# A nanobody against a Thermaceae ester cyclase

A leucine on a surface loop of the Thermaceae ester cyclase stood out at this site, with aromatic side chains of the starting nanobody gathered around it. All structures and binding outcomes here were predicted by computation, and none was measured.

Target sequence: MSEANKTIFRRFVDEVINRGDLGAVDELLAPSYHQHDPLIPGLPGGREGAKQLFALLHAGFPDLSVTLEDLVAEGERVAARSRWRGTHRGEFLGIRPTDQVIDFENLELVRIRQGQILKHWGLSRISSILQHLGSAQPT

Starting nanobody sequence: QLQLVESGGGLVQAGGSLRLSCTASGSASAMGWFRQGPGKEREFVAVIFLGGGEPYYVDSVKGRFTISRDNAKNTLYLQMNSLKSEDTAVYYCAAFDYLLGLKKYWGKGTRVTVSS

Backbone model:
Amino acid sequence: MSEANKTIFRRFVDEVINRGDLGAVDELLAPSYHQHDPLIPGLPGGREGAKQLFALLHAGFPDLSVTLEDLVAEGERVAARSRWRGTHRGEFLGIRPTDQVIDFENLELVRIRQGQILKHWGLSRISSILQHLGSAQPT
Amino acid sequence: QLQLVESGGGLVQAGGSLRLSCTASGSASAMGWFRQGPGKEREFVAVIFLGGGEPYYVDSVKGRFTISRDNAKNTLYLQMNSLKSEDTAVYYCAAFDYLLGLKKYWGKGTRVTVSS
Repeated sequence: MSEANKTIFRRFVDEVINRGDLGAVDELLAPSYHQHDPLIPGLPGGREGAKQLFALLHAGFPDLSVTLEDLVAEGERVAARSRWRGTHRGEFLGIRPTDQVIDFENLELVRIRQGQILKHWGLSRISSILQHLGSAQPT
Repeated sequence: QLQLVESGGGLVQAGGSLRLSCTASGSASAMGWFRQGPGKEREFVAVIFLGGGEPYYVDSVKGRFTISRDNAKNTLYLQMNSLKSEDTAVYYCAAFDYLLGLKKYWGKGTRVTVSS
């Protein structure tokens, strides 16, 4: 049960986030999926919002990569400490590529039932990304 | 097509203040200000998300500039205080709609000149 739930979360990170396979959202996220802490304010809270989020992130950061640093599970809950990295090589929210590296940690909690993620909470906000892009690059 | 019209630019002495306005012909997911200084690329200044959350600013303007909006009027504001010569630029209003990919709209800009 707990190991199977960890495997679901690892698949989400690998297939959706790291590989950009947005079709996997419909397999891994439940129809009732809800994001309680949207990284980009104003995105829809359900599956479609998750697809929109990762499409935007991959457009701005084609090399986006998340590493799971810690992963624990109890019952339906999986908690993760994750490291997010990418290079700003595409346009993101109107900001032209800066070649700046984003590098931040997130703490995440999900609820999983019947092999699908129902709910997500996370601590990171859009400021975790924008703060890397907000300074002129010293050269 | 979303139309954006900026106003409020002008000449001001260093340490002074200006307030920019941008009226939008419709709604968007986020709105923001960008600027292009002499001989420079257009750079990000501030953004506000119409769905909520705190505004975000580039480091060089934090504490001096305040972005706000009037939802009923579809109008975006940028209050610029403690202006520096480095703030001299053409300021552009921008709007973003991230449904079905990213759609971007730009105003024609309003010039701000900060004299020392």

Numbering runs sequentially along each chain and follows no antibody scheme. The leucine, target L93, met binder F49, F96 and Y98. Further along the same loop, target I95 lay against binder F34 and F44, while target E91 and R96 formed salt bridges with binder K104 and E41, respectively. This design was the first incumbent.

## 1. F96T + K104T

At opposite ends of the binder's CDR3 loop, F96 rested on target L93 and G94, and K104 paired with target E91. With F96T + K104T, predicted binding deteriorated, and the incumbent stayed.

The variant could not be placed reliably on the target. Losing the ring, the charge or both may have been responsible.

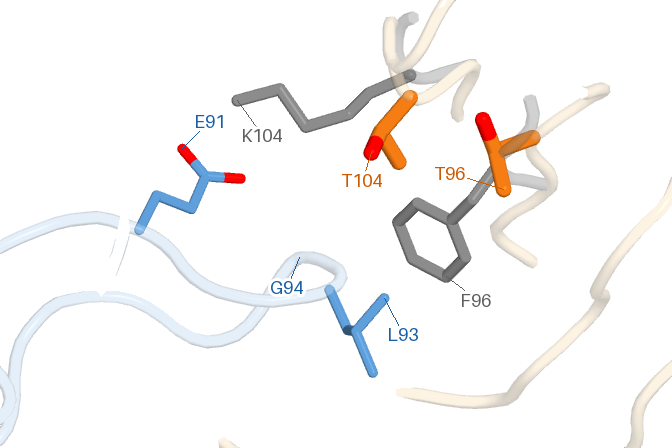
F96T + K104T laid onto the incumbent's pose near target E91, L93 and G94, with old side chains gray, new ones orange and target residues blue. The close-ups each come from a single predicted structure, whose polar contacts are dashed; only those that persist from model to model count as bonds in the text.

## 2. G51A + F96I

Binder G51, in CDR2, grazed target G42, while F96 covered target L93 and G94. G51A + F96I seemed to leave predicted affinity about the same and was not kept.

A51 reached target P41, and I96 held L93 but gave up G94. An aromatic ring was apparently dispensable at position 96, although opposing effects could have cancelled.

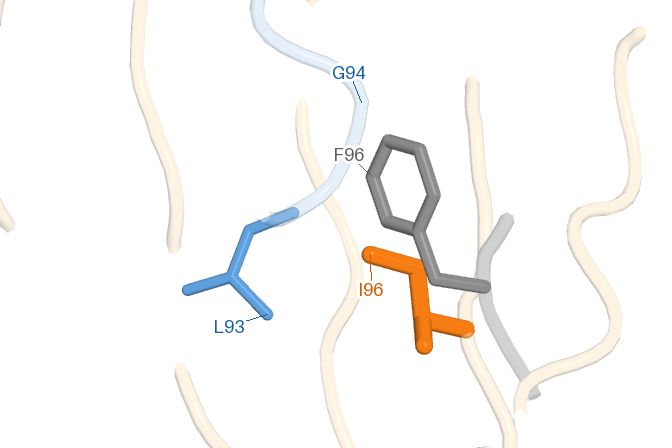
F96I beside target L93 and G94.

## 3. F96M + Y98L

Besides F96 on the target's L93 loop, this design changed binder Y98, which lay among target I40, L43, L56 and L93. The modelled interface was plausibly less stable, and the incumbent stood.

No dependable pose emerged. Leucine may be too short to span the hydrophobic patch that tyrosine covered, but the methionine could also have contributed.

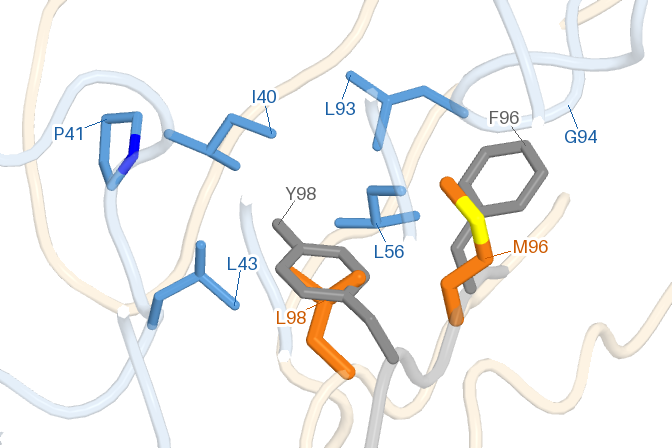
F96M + Y98L with target I40, P41, L43, L56, L93 and G94.

## 4. F96I + L99D + K104T

Binder F96 lay on target L93 and G94, L99 brushed target Q52, and K104 bridged to target E91. Together these substitutions tended to worsen predicted binding and were dropped.

The pose was too uncertain to read. Since F96I had been tolerated in design 2, one possibility was that adding an acid while removing a lysine left CDR3, which already carried D97, too negative near target E91.

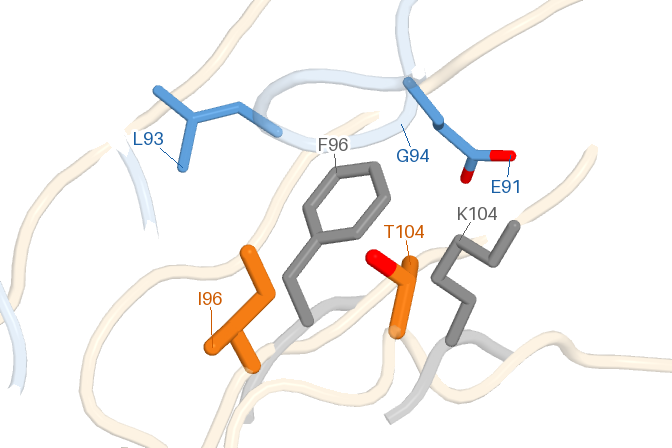
F96I + K104T near target E91, L93 and G94.

## 5. G51A + D97L + K104T

Binder G51 skimmed target G42, D97 had no consistent target partner, and K104 held target E91. Computed affinity turned out far higher, making this the incumbent.

A51 settled against target P41, and binder Y98 gained target G42 while losing L93. Neither L97 nor T104 made a lasting contact, so the E91 salt bridge was evidently expendable here. The contacts hardly explain so large a gain. Removing D97 may have improved the loop's shape or charge balance, but that substitution was not isolated.

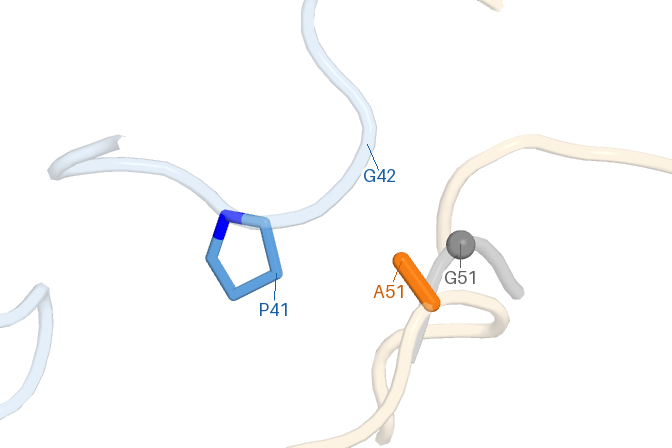
G51A beside target P41 and G42.

## 6. L99D + L102G

Within the binder's CDR3, L99 brushed target Q52 and L102 leaned on target L56 and L93. The prediction was that adding L99D + L102G should make binding tighter, and both were carried forward.

D99 and G102 only grazed target L56, but binder Y98 now packed against it, and T104 hydrogen-bonded to target E91. Binder E41 and A51 lost their packing on target R96 and P41, and binder D59 lost a backbone hydrogen bond to target G134. Glycine may have let the loop reseat itself, and an acid at 99 was perhaps easier to accommodate with D97 gone.

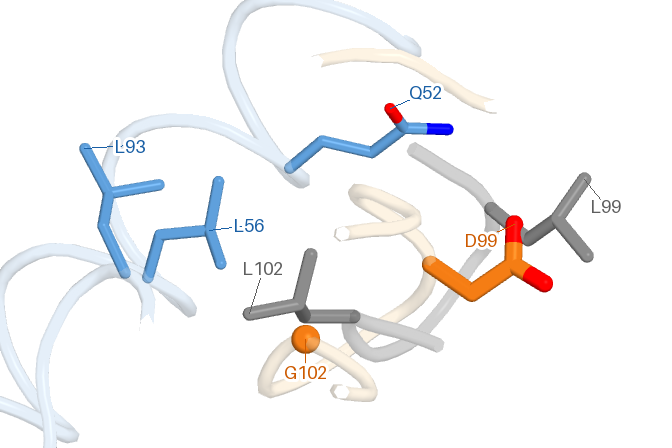
L99D + L102G with target Q52, L56 and L93.

## 7. F96I + L100S

Binder F96 still sat on target L93 and G94, while L100 just reached target A55. With F96I + L100S, predicted binding improved, and this design became the incumbent.

I96 kept L93, and S100 had no regular partner. Binder Y98 regained target L93, T104 met target G94, and D59 recovered its backbone bond to target G134. The smaller residue at 96 may have made room for its neighbours, or serine may have better suited a largely exposed position.

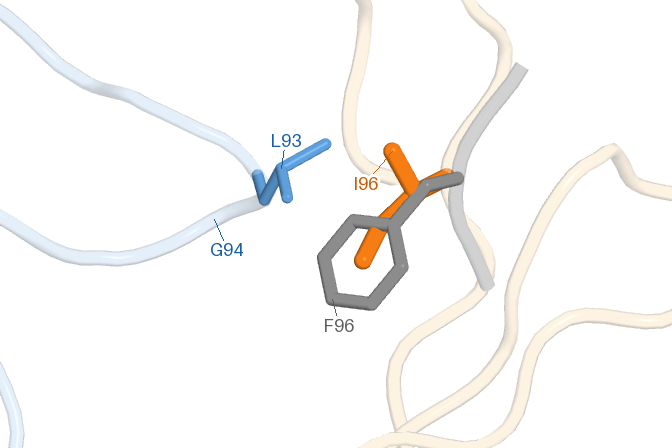
F96I against target L93 and G94.

## 8. S29N + A30V + L50V

Binder S29 and A30 in CDR1, and L50 in CDR2, had no persistent contact with the target. S29N + A30V + L50V seemed to enhance predicted affinity, and all were retained.

N29 and V30 lightly touched target G42 and L93, respectively, and V50 remained without a partner. Binder V58 slipped off target G134, and T104 off target G94. These contacts do not explain the gain, which may have come from loop shape.

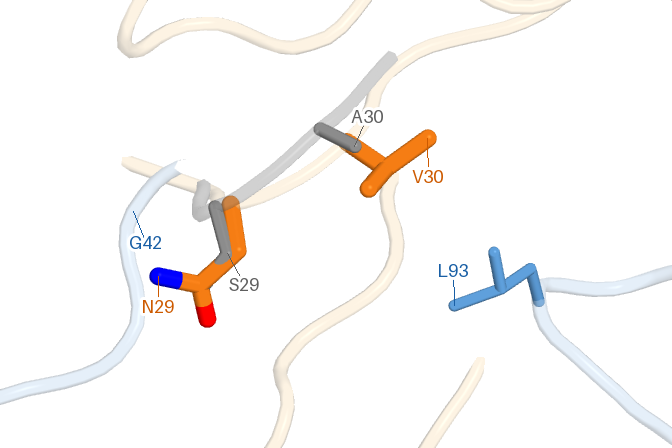
S29N + A30V near target G42 and L93.

## 9. I96T + Y98F + D99T

In the incumbent, binder Y98 lay among target I40, G42, L43, L56 and L93 and hydrogen-bonded to the backbone of target P41. Binder I96 touched target L93, and D99 hydrogen-bonded to target Q52. After these substitutions the modelled interface was plausibly far less stable, so none was kept.

T96 still touched L93. F98 kept most of the ring's packing but lost L93 and the P41 bond, and T99 merely brushed Q52. New packing by binder A51 on target P41 and T104 on target G94 did not compensate. The lost hydrogen bonds were a likely cause.

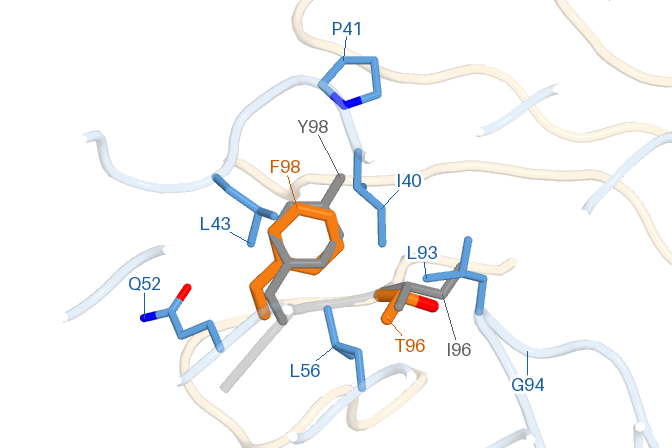
I96T + Y98F amid target I40, P41, L43, Q52, L56 and L93.

## 10. I96V + Y98F + D99S

Again the changes fell on binder I96, against target L93, and on Y98 and D99, bonded to target P41 and Q52. This combination tended to worsen predicted binding greatly, leaving the incumbent in place.

V96 and F98 preserved their predecessors' packing partners, including L93, and binder A51 and T104 gained the same contacts as in design 9. Yet the P41 bond was gone and S99 only skimmed Q52. That pointed more firmly to the hydrogen bonds, without showing which mattered more.

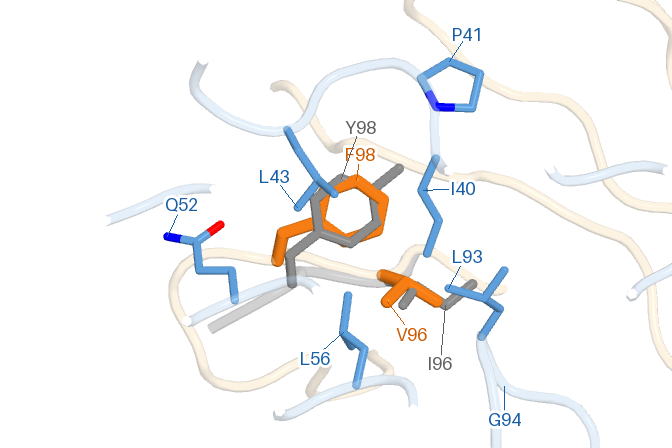
I96V + Y98F amid target I40, P41, L43, Q52, L56 and L93.

## 11. V30L + F49V

Binder V30 grazed target L93, whereas F49 spanned target I40, P41, L93, I126 and L130. Computed affinity following V30L + F49V turned out far lower, and the design was set aside.

No reliable complex was predicted. Valine probably could not fill the space between the target's loops and helix as the ring had, though crowding by L30 was also possible.

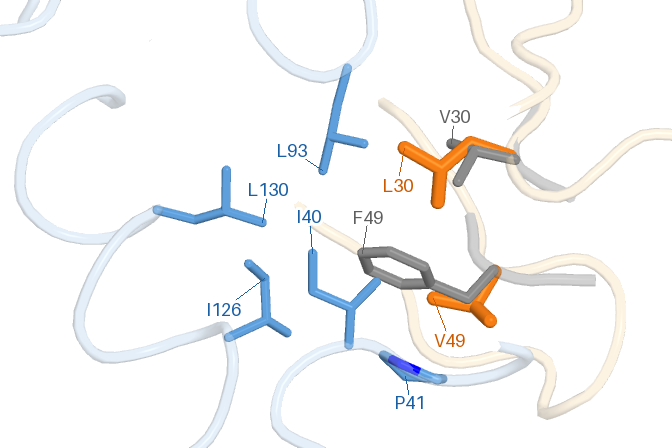
V30L + F49V laid onto the incumbent's pose, with target I40, P41, L93, I126 and L130.

## 12. Y56R + D99G + T104S

Binder Y56 rested on target L130, while D99 and T104 hydrogen-bonded to target Q52 and E91. Adding these substitutions was expected to make binding much weaker, and the incumbent remained.

R56 still reached L130, but G99 and S104 made only glancing contacts. Binder Y98 lost target L93, and binder R42 came near the like-charged target R96. Lost hydrogen bonds and repulsion could both have contributed.

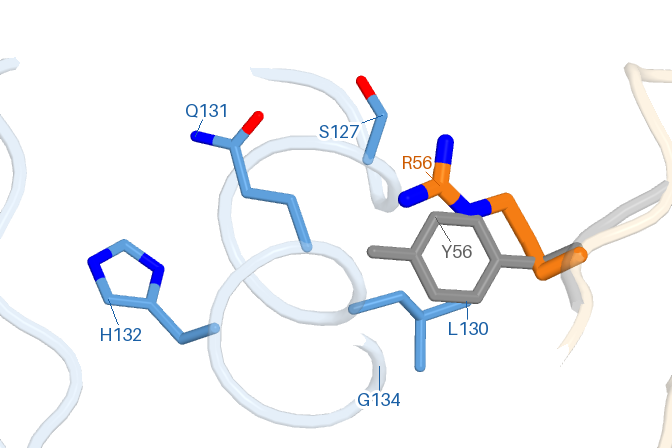
Y56R beside target S127, L130, Q131, H132 and G134.

## 13. N29S + F49L + I96T

Binder N29 brushed target G42, F49 occupied the patch between target P41, L93 and I126, and I96 adjoined target L93. Predicted binding deteriorated sharply versus the incumbent, which was retained.

There was no trustworthy pose to inspect. As in design 11, an aliphatic side chain seemed a poor replacement for F49, although I96T had also appeared in the unfavorable design 9.

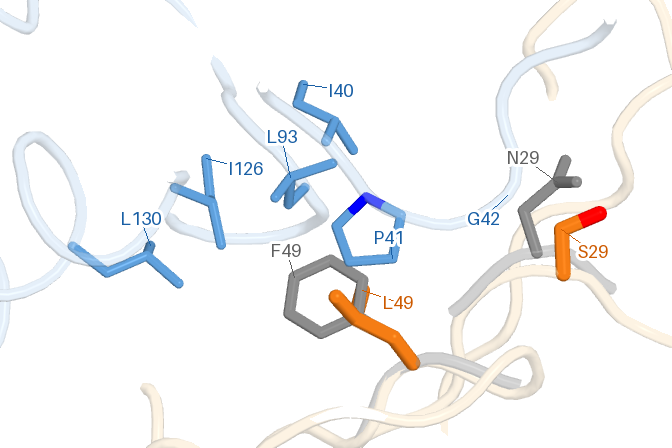
N29S + F49L laid onto the incumbent's pose, with target I40, P41, G42, L93, I126 and L130.

## 14. G52E + Y98I

Binder G52 skimmed target P41, and Y98 bonded to that proline's backbone while covering the adjacent hydrophobic patch. G52E + Y98I seemed to diminish predicted affinity greatly and was discarded.

E52 lay against P41, but I98 retained only target G42 and L43. Binder F44 and V58 gained target G134, while the salt bridge from binder E41 to target R96 broke. This suggested that the nanobody had shifted, perhaps for want of the tyrosine's reach.

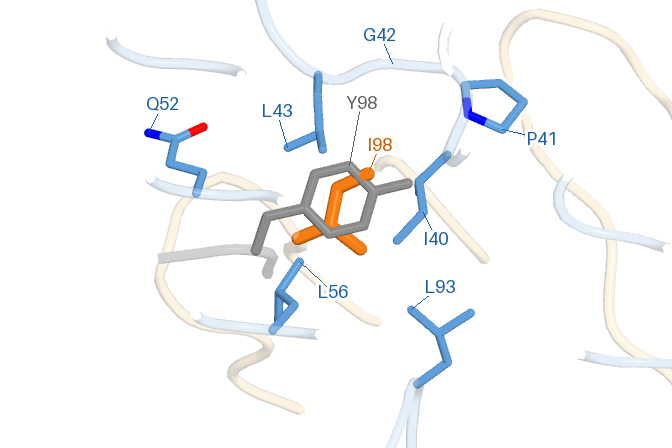
Y98I with target I40, P41, G42, L43, Q52, L56 and L93.

## 15. Y56L + G101I

Binder Y56 leaned on target L130, and G101 passed close to the target helix bearing A55, L56 and A59. The modelled interface after Y56L + G101I was plausibly much less stable, and the incumbent held.

The binder's new leucine kept L130, and I101 packed against target A55 and L56, but binder Y98 lost target L93. Bulk at 101 may have propped CDR3 away from the surface, though losing the ring at binder position 56 could have mattered too.

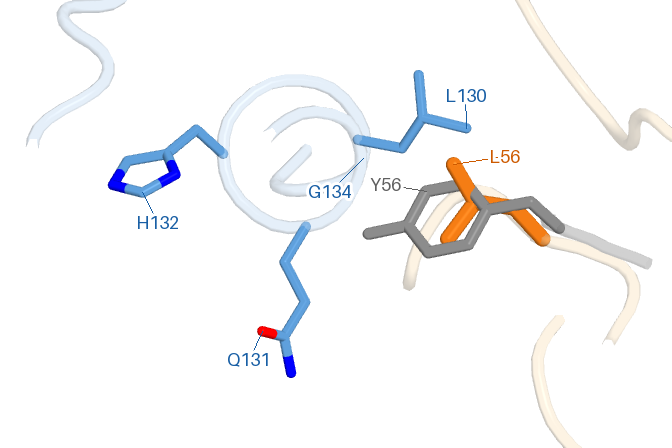
Y56L beside target L130, Q131, H132 and G134.

## What this target wants from a binder

The best design overall was design 8, which carried S29N + A30V + L50V + G51A + F96I + D97L + L99D + L100S + L102G + K104T. Its interface was confidently modelled, and it was predicted to bind far better than the start.

Final nanobody sequence: QLQLVESGGGLVQAGGSLRLSCTASGSANVMGWFRQGPGKEREFVAVIFVAGGEPYYVDSVKGRFTISRDNAKNTLYLQMNSLKSEDTAVYYCAAILYDSGGKTYWGKGTRVTVSS

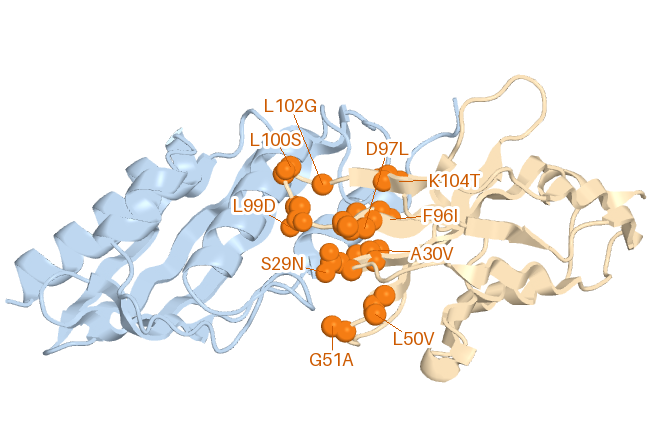
The whole final complex, with the target pale blue, the binder pale orange and side chains that differ from the start as orange spheres.

The predictions favored an aromatic core on the binder: phenylalanine at 49, reaching from target P41 and L93 to I126 and L130, and tyrosine at 98, with its ring on the hydrophobic patch and a hydrogen bond to the target P41 backbone. Isoleucine sufficed at binder position 96. Around these, binder F34 and F44 covered target I95, and Y56 covered target L130.

At the rim, the favored design paired binder D99 with target Q52, T104 with target E91, E41 with target R96, and the D59 backbone with target G134. Its CDR3 had leucine at 97 and small residues from 100 to 102.

The predictions disfavored designs that shrank binder F49, replaced Y98 even with phenylalanine, gave up the D99 hydrogen bond, or replaced Y56, including one that added bulk at 101. Every design changed several positions at once, so each preference remains an inference from combinations.